Nanobody variants against a mycobacterial protein

Our target is a beta-lactamase-related domain-containing protein from Mycobacteriaceae.

Here is its sequence: MPGDPTATVWASTFVPAKSPIPGYGQDGYSVAWVDTPDGRLQVLVLGPRPEPGTVGRVVEKTLGDIATVVFEGDPT

And here is the starting nanobody, numbered sequentially along the chain: QVQLQESGGGLEQAGDSLRLSCAASGLTYKVYYMGWFRQAPGKEREFVAYIRTSDGSTYYTNSVKGRFTISRDNAKNTVYLQMNSLKPEDTAVYYCARSLNEYPGGHDPLFNYWGQGTQVTVSS

The two are predicted to dock like this:
């Protein structure tokens, strides 16, 4: 069930509004469309807004009490 | 590669019934919601129905309540939309979608993955 596939950012945007998830994105949050072996996914971003071509992973996280998938860029 | 494959679309007369299916393969992540959206020519895509996979709870847009039923076959990893009492206003491309987040309760789920759509046309 938990997955850790490589993902590459196709596009991203920043939403300058409080997210509905407590403790996440309260001053704004990013959404990315990322290419994975499972196809292109629209996901929330953990960390700064990624540029197109950024490599990372789509991982399952619990944000507050919310289970979701997020894009997380690879460590630099 | 994961694919969402819609099927069952077609041309129907008003008052008829039609059942749409959406099968998925190669899925890596837990799916918390499965749903149907539709887009009529010249209009924005609109929510139709979704089902919460954990307990089978269903949610419908007002215009389809009492006529449409969403259901899931866990064994086949398939979701269905039974459309009864069809109206010309139901004419649209119907898209299957999946949500990979459990939240939000009382808030529409974020749908992360989409099928390519199946055409439903209802004549008067």
């Amino acid at each position: 069930m938990p997955g850790d596939p490589t993902a590459t950012v196709w596009a991203s945007t920043f939403v300058p509004a409080k997210s509905p998830i407590p403790g996440y994105g309260q001053d704004g949050y990013s959404v990315a469309w990322v290419d994975t072996p499972d196809g292109r996914l629209q996901v929330l971003v953990l960390g700064p807004r990624p540029e197109p071509g950024t490599v990372g992973r789509v991982v399952e996280k619990t944000l507050g009490d919310i289970a979701t998938v997020v894009f997380e860029g690879d460590p630099t | 590669q994961v694919q969402l494959q819609e099927s069952g679309g077609g041309l129907e007369q008003a008052g008829d019934s039609l059942r749409l299916s959406c099968a998925a393969s190669g899925l890596t992540y837990k799916v918390y919601y499965m749903g149907w959206f539709r887009q009529a020519p010249g209009k924005e895509r609109e929510f139709v129905a979704y089902i919460r996979t954990s307990d089978g709870s269903t949610y419908y847009t007002n215009s389809v309540k009492g006529r449409f039923t969403i259901s899931r076959d866990n064994a086949k990893n398939t979701v269905y939309l039974q459309m009864n009492s069809l109206k010309p206003e139901d004419t649209a491309v119907y898209y299957c979608a999946r949500s990979l987040n459990e939240y939000p309760g009382g808030h529409d789920p974020l749908f992360n993955y989409w099928g390519q759509g199946t055409q439903v046309t209802v004549s008067s």

Every structure and binding outcome here is predicted, and none is measured.

We begin with two changes in the binder's CDR3 loop, L110Y and N112L. The variant ranks worse than the start. A leucine becomes a larger aromatic and a polar amide becomes hydrophobic, but neither design is placed reliably on the target, so contacts cannot explain the result. We drop both changes.

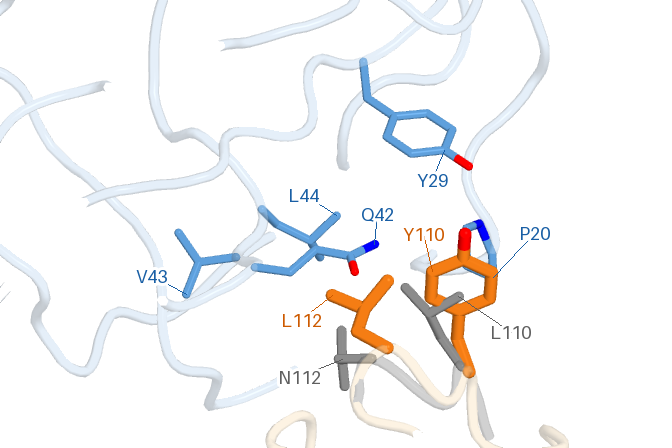
L110Y and N112L near target P20, Q42 and L44, with the old binder laid onto the new pose, old side chains gray, new ones orange and target residues blue. Here and below, any dashes link polar atoms that lie close in one sampled model; the text counts only contacts that most of the models share.

Next is T28L, in CDR1, which is predicted to weaken binding. It trades a small hydroxyl-bearing side chain for a greasy one. The binding mode remains uncertain, and the start stays the running best.

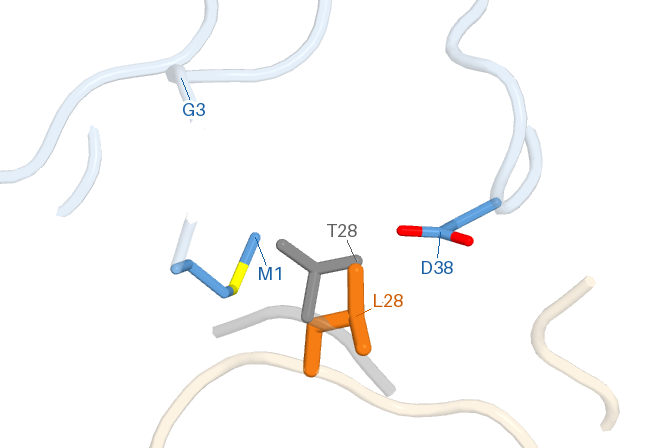
T28L with target M1, G3 and D38.

Y103K, in CDR3, also ranks worse. An aromatic ring gives way to a flexible positive charge, again with no dependable contacts to interpret.

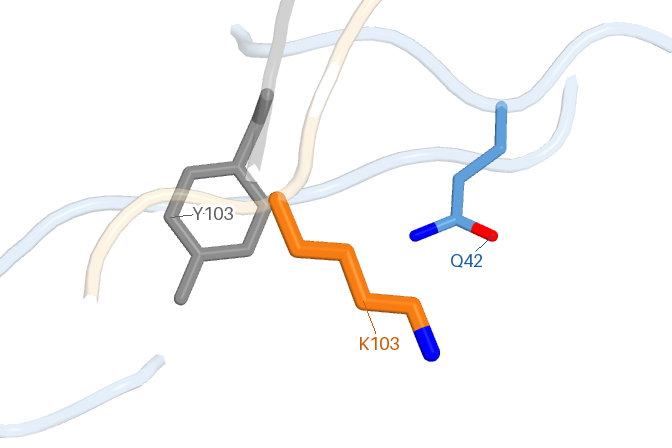
Y103K near target Q42, with the old binder laid onto the new pose.

What about its neighbor, with E102F? We expect a weaker binder. Replacing the acid with a hydrophobic ring leaves the placement unresolved, so we keep the glutamate.

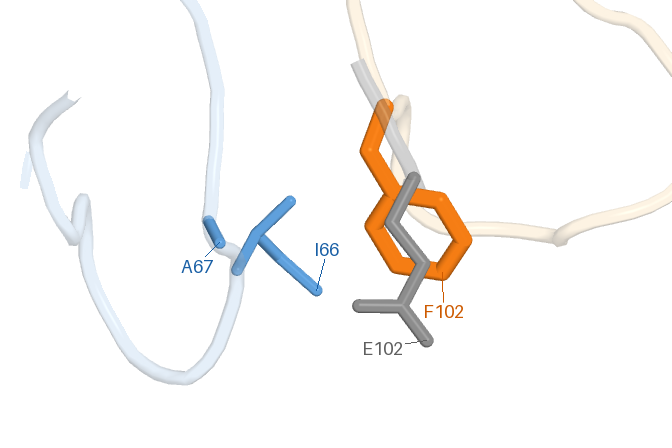
E102F beside target I66 and A67.

Back in CDR1, T28K is predicted to strengthen binding. Where the start has no settled position, this variant rests K28 against target D38 and forms a salt bridge with it. Since leucine does not help here, the positive charge probably matters more than added length. This becomes the running best.

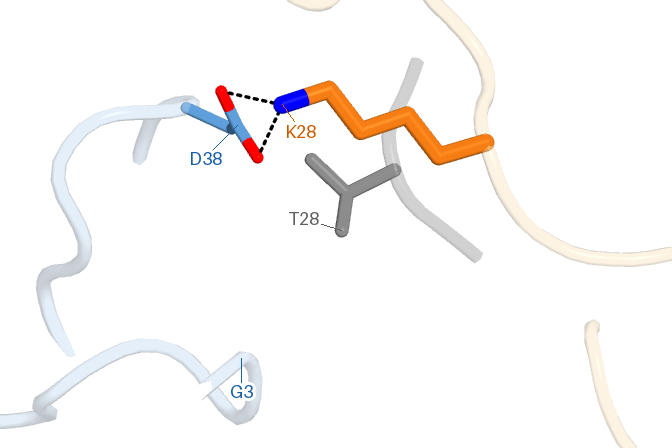
T28K with target G3 and D38.

On top of that come T53V in CDR2 and F111W in CDR3, and together they rank better. Binder position 53 has no consistent contact before or after, and either ring at 111 only grazes target Q42. The new contact lies elsewhere, between binder Y103 and target I66. We cannot say which change is responsible, and both carry forward.

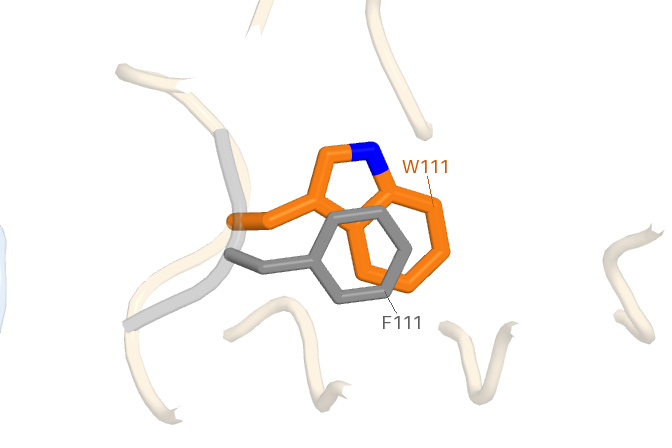
F111W, with no target residue close enough to be drawn.

Now take D108N, in CDR3, which ranks far worse than the running best. The aspartate brushes target Q42, while the similarly shaped but neutral asparagine holds no lasting contact. So faint a contact hardly explains the loss; perhaps the charge helps set the loop's shape.

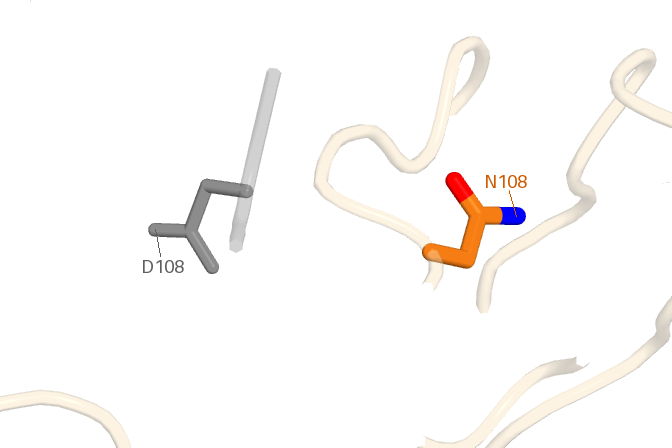
D108N, with the old binder laid onto the new pose and no target residue close enough to be drawn.

With E102I, we expect a much weaker binder. Binder E102 lies against target A67 and hydrogen bonds to its backbone, including through its own backbone. With isoleucine, the nanobody no longer docks reliably. A branched hydrophobic side chain may be unable to support that polar arrangement.

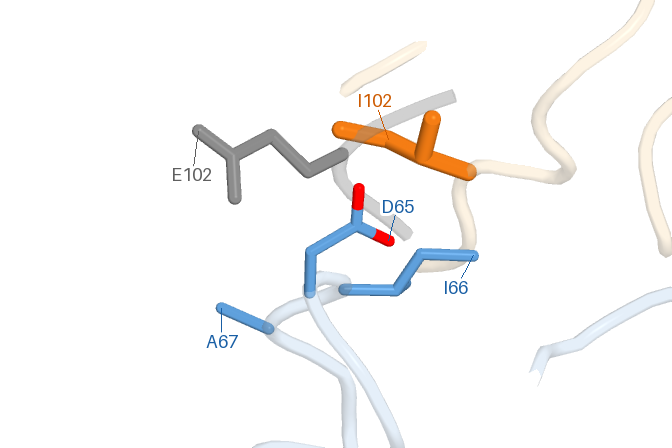
E102I near target D65, I66 and A67.

L110I moves a branch point in the side chain, and is predicted to weaken binding sharply. Both isomers sit against target L44, so the contacts offer no explanation. Branching next to the backbone might strain the loop.

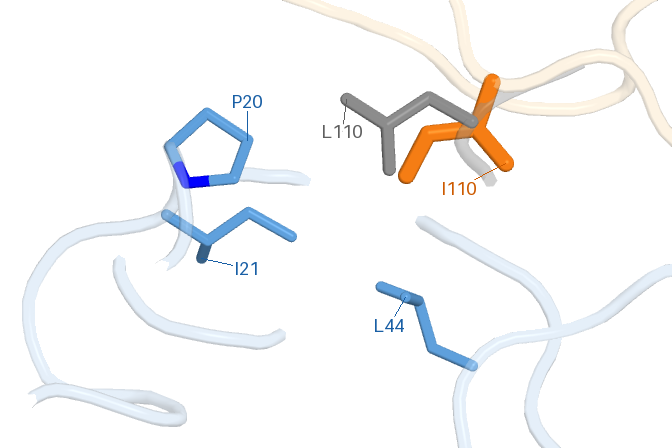
L110I with target P20, I21 and L44.

In CDR1, Y32I ranks far worse. The tyrosine has only a glancing contact with target A67, yet with isoleucine the whole placement becomes uncertain. One reading is that the ring supports the binder's own loops.

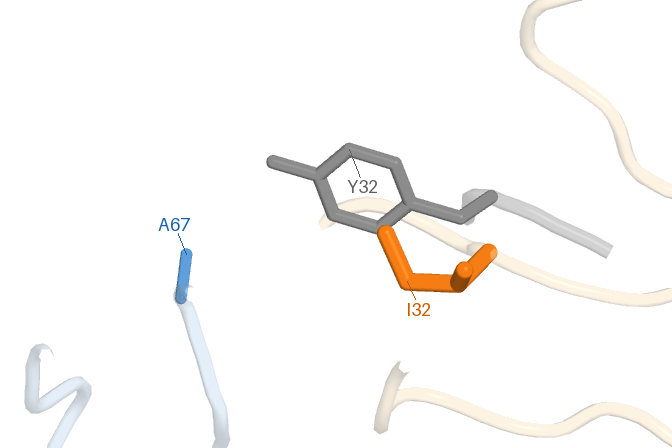
Y32I beside target A67.

In the same loop, Y29V is expected to be a far weaker binder. Binder Y29 leans on target E60 and V69, and the valine variant finds no clear binding mode. Valine is plausibly too short to reach that surface.

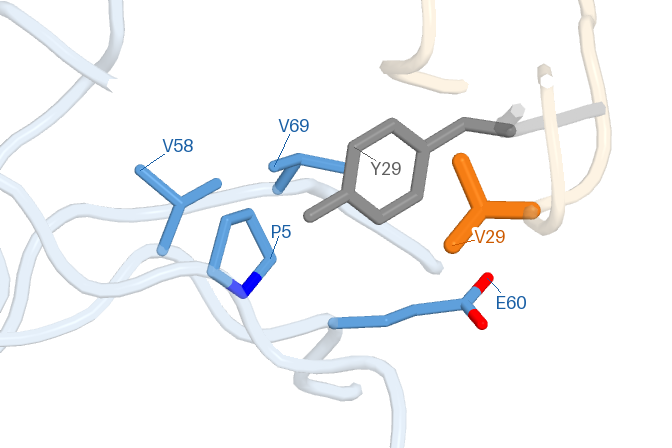
Binder Y29V among target P5, V58, E60 and V69.

We return to E102F, now alongside K28, V53 and W111, and it ranks much worse. The glutamate's hydrogen bonds and packing at target A67 give way to an unsettled complex. As with isoleucine, a hydrophobic replacement seems a poor match here. The running best is unchanged.

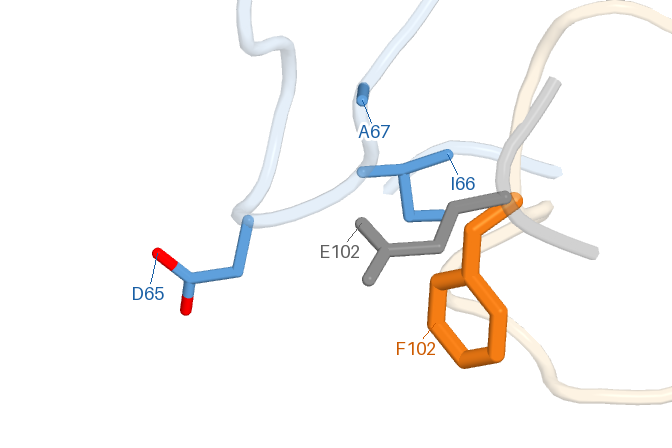
E102F near target D65, I66 and A67, with the variant laid onto the earlier design's pose.

Y29F removes a hydroxyl from CDR1, and is predicted to strengthen binding greatly. The ring exchanges target E60 and V69 for the nonpolar pair P5 and V58. Taken with the valine result, this suggests a site that prefers a large ring without a polar tip.

The effects spread into CDR3. Binder D108 gains hydrogen bonds to target Q42, including through its backbone, and the backbone of binder W111 bonds to Q42 too. Meanwhile, binder K28 loses its salt bridge to target D38, and binder E102 loses its backbone pairing and packing with target A67. The new arrangement apparently outweighs those losses, and we adopt it as the running best.

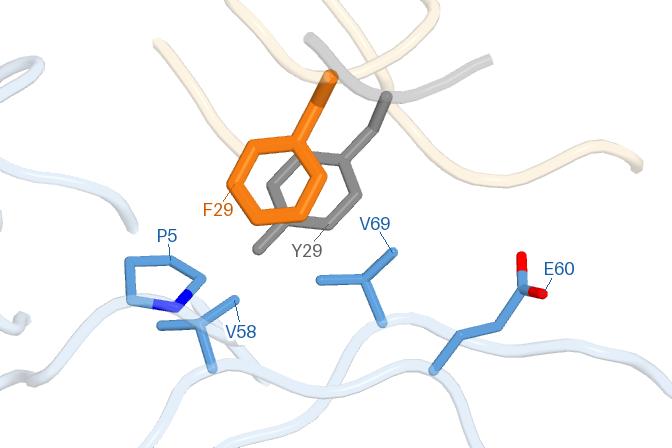
Binder Y29F among target P5, V58, E60 and V69.

From there, Y103I ranks far worse. By now the tyrosine only skims target I66, and isoleucine lightly meets I66 and P20. But the binder shifts: its H107 leaves target P20, and its D108 loses the bonds to Q42. The K28 salt bridge returns, while binder F29 reaches target V69 and binder N101 bonds to target T68. Those gains appear insufficient, so the tyrosine may matter mainly for positioning CDR3.

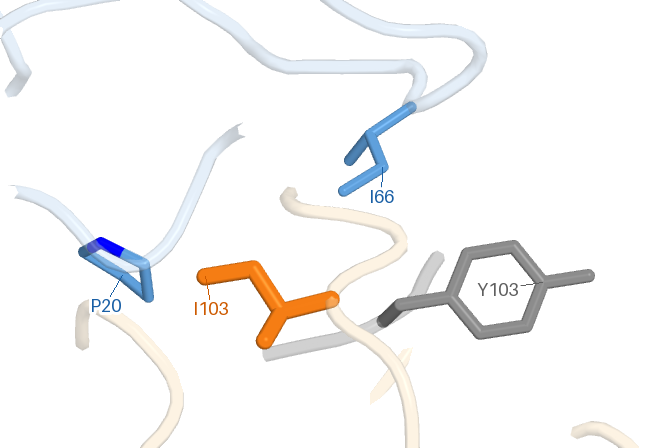
Y103I with target P20 and I66.

Further along CDR3, Y113K is predicted to weaken binding substantially. Tyrosine lies across target R40 and L41; lysine keeps the L41 contact and hydrogen bonds to the backbone of R40. Binder Q1, V2 and F29 pick up contacts, but H107 comes off target P20, and both D108 and W111 give up hydrogen bonding to Q42, at least in part. A broad ring likely suits the flank of an arginine better than another positive charge does.

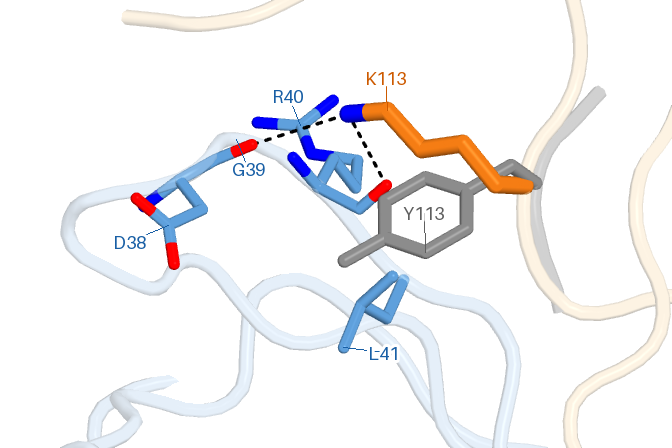
Y113K beside target D38, G39, R40 and L41.

W111H gives what we expect to be a much weaker binder. The backbone hydrogen bond to target Q42 fades to a slight touch, and the nanobody moves. Binder D108 loses its bonds to Q42 and H107 its packing against P20, while CDR1 gains contacts with target D38, A67 and V69. Because W111 bonds through its backbone, its large ring may act indirectly, by bracing the loop.

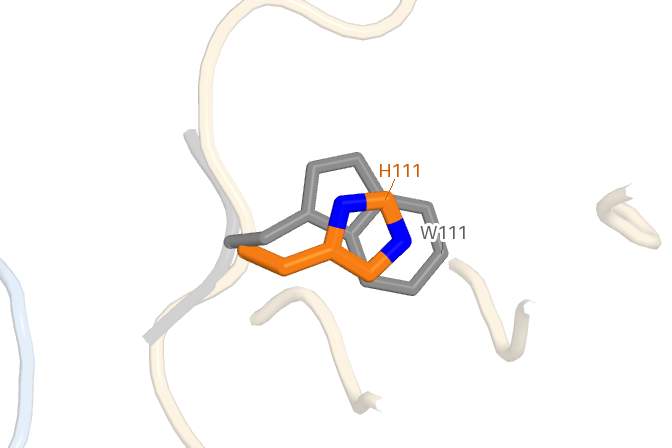
W111H, with no target residue near enough to be shown.

Consider L110G, which ranks far worse. Leucine here nestles against target P20, I21 and L44, whereas glycine makes no stable contact. Binder Q1 gains a hydrogen bond to the backbone of target G39, and the K28 salt bridge and E102 backbone pairing reappear. Presumably these cannot make up for an uncovered hydrophobic patch and a looser loop, and we keep the leucine.

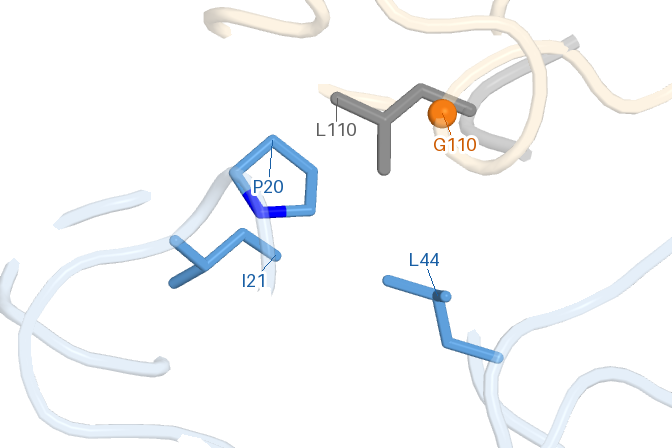
L110G with target P20, I21 and L44.

The best design overall therefore carries T28K, Y29F, T53V and F111W. It ranks far better than the start, and its interface is predicted with confidence.

Here is its sequence: QVQLQESGGGLEQAGDSLRLSCAASGLKFKVYYMGWFRQAPGKEREFVAYIRVSDGSTYYTNSVKGRFTISRDNAKNTVYLQMNSLKPEDTAVYYCARSLNEYPGGHDPLWNYWGQGTQVTVSS

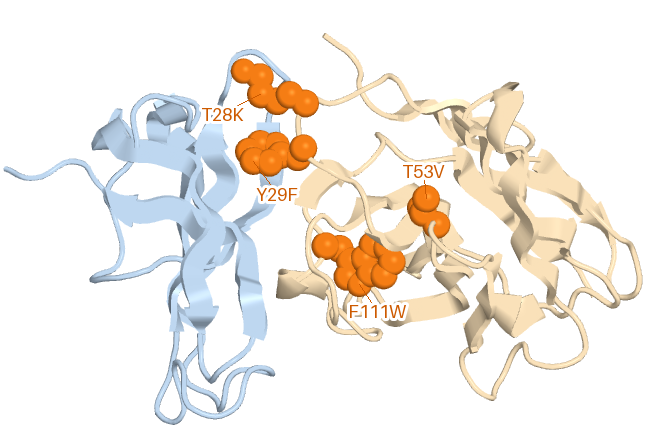
The whole final complex, with the target pale blue, the binder pale orange and the side chains that differ from the start as orange spheres.

So what does this target want? The predictions favor an interface carried mostly by CDR3 and centered on target Q42, which hydrogen bonds with binder D108, W111 and N112 and touches framework W114. Packing surrounds that polar center: binder L110 against target P20, I21 and L44, Y113 against R40 and L41, H107 against P20, P109 against the target's Y29, and L100 and N101 against V69 and T68. Outside CDR3, binder F29 covers target P5 and V58, and framework Q3 meets target D38.

For the binder's side chains, the predictions favor phenylalanine at 29, leucine specifically at 110, acids at 102 and 108, tryptophan at 111, and tyrosines at 32, 103 and 113. Lysine at 28 helps when introduced, although its salt bridge is absent from the final model. They disfavor swapping those aromatics for smaller or charged residues, making 102 hydrophobic, or neutralizing 108. Above all, they argue against trading the hydrogen bonds at target Q42, or the hydrophobic packing beside them, for extra contacts elsewhere.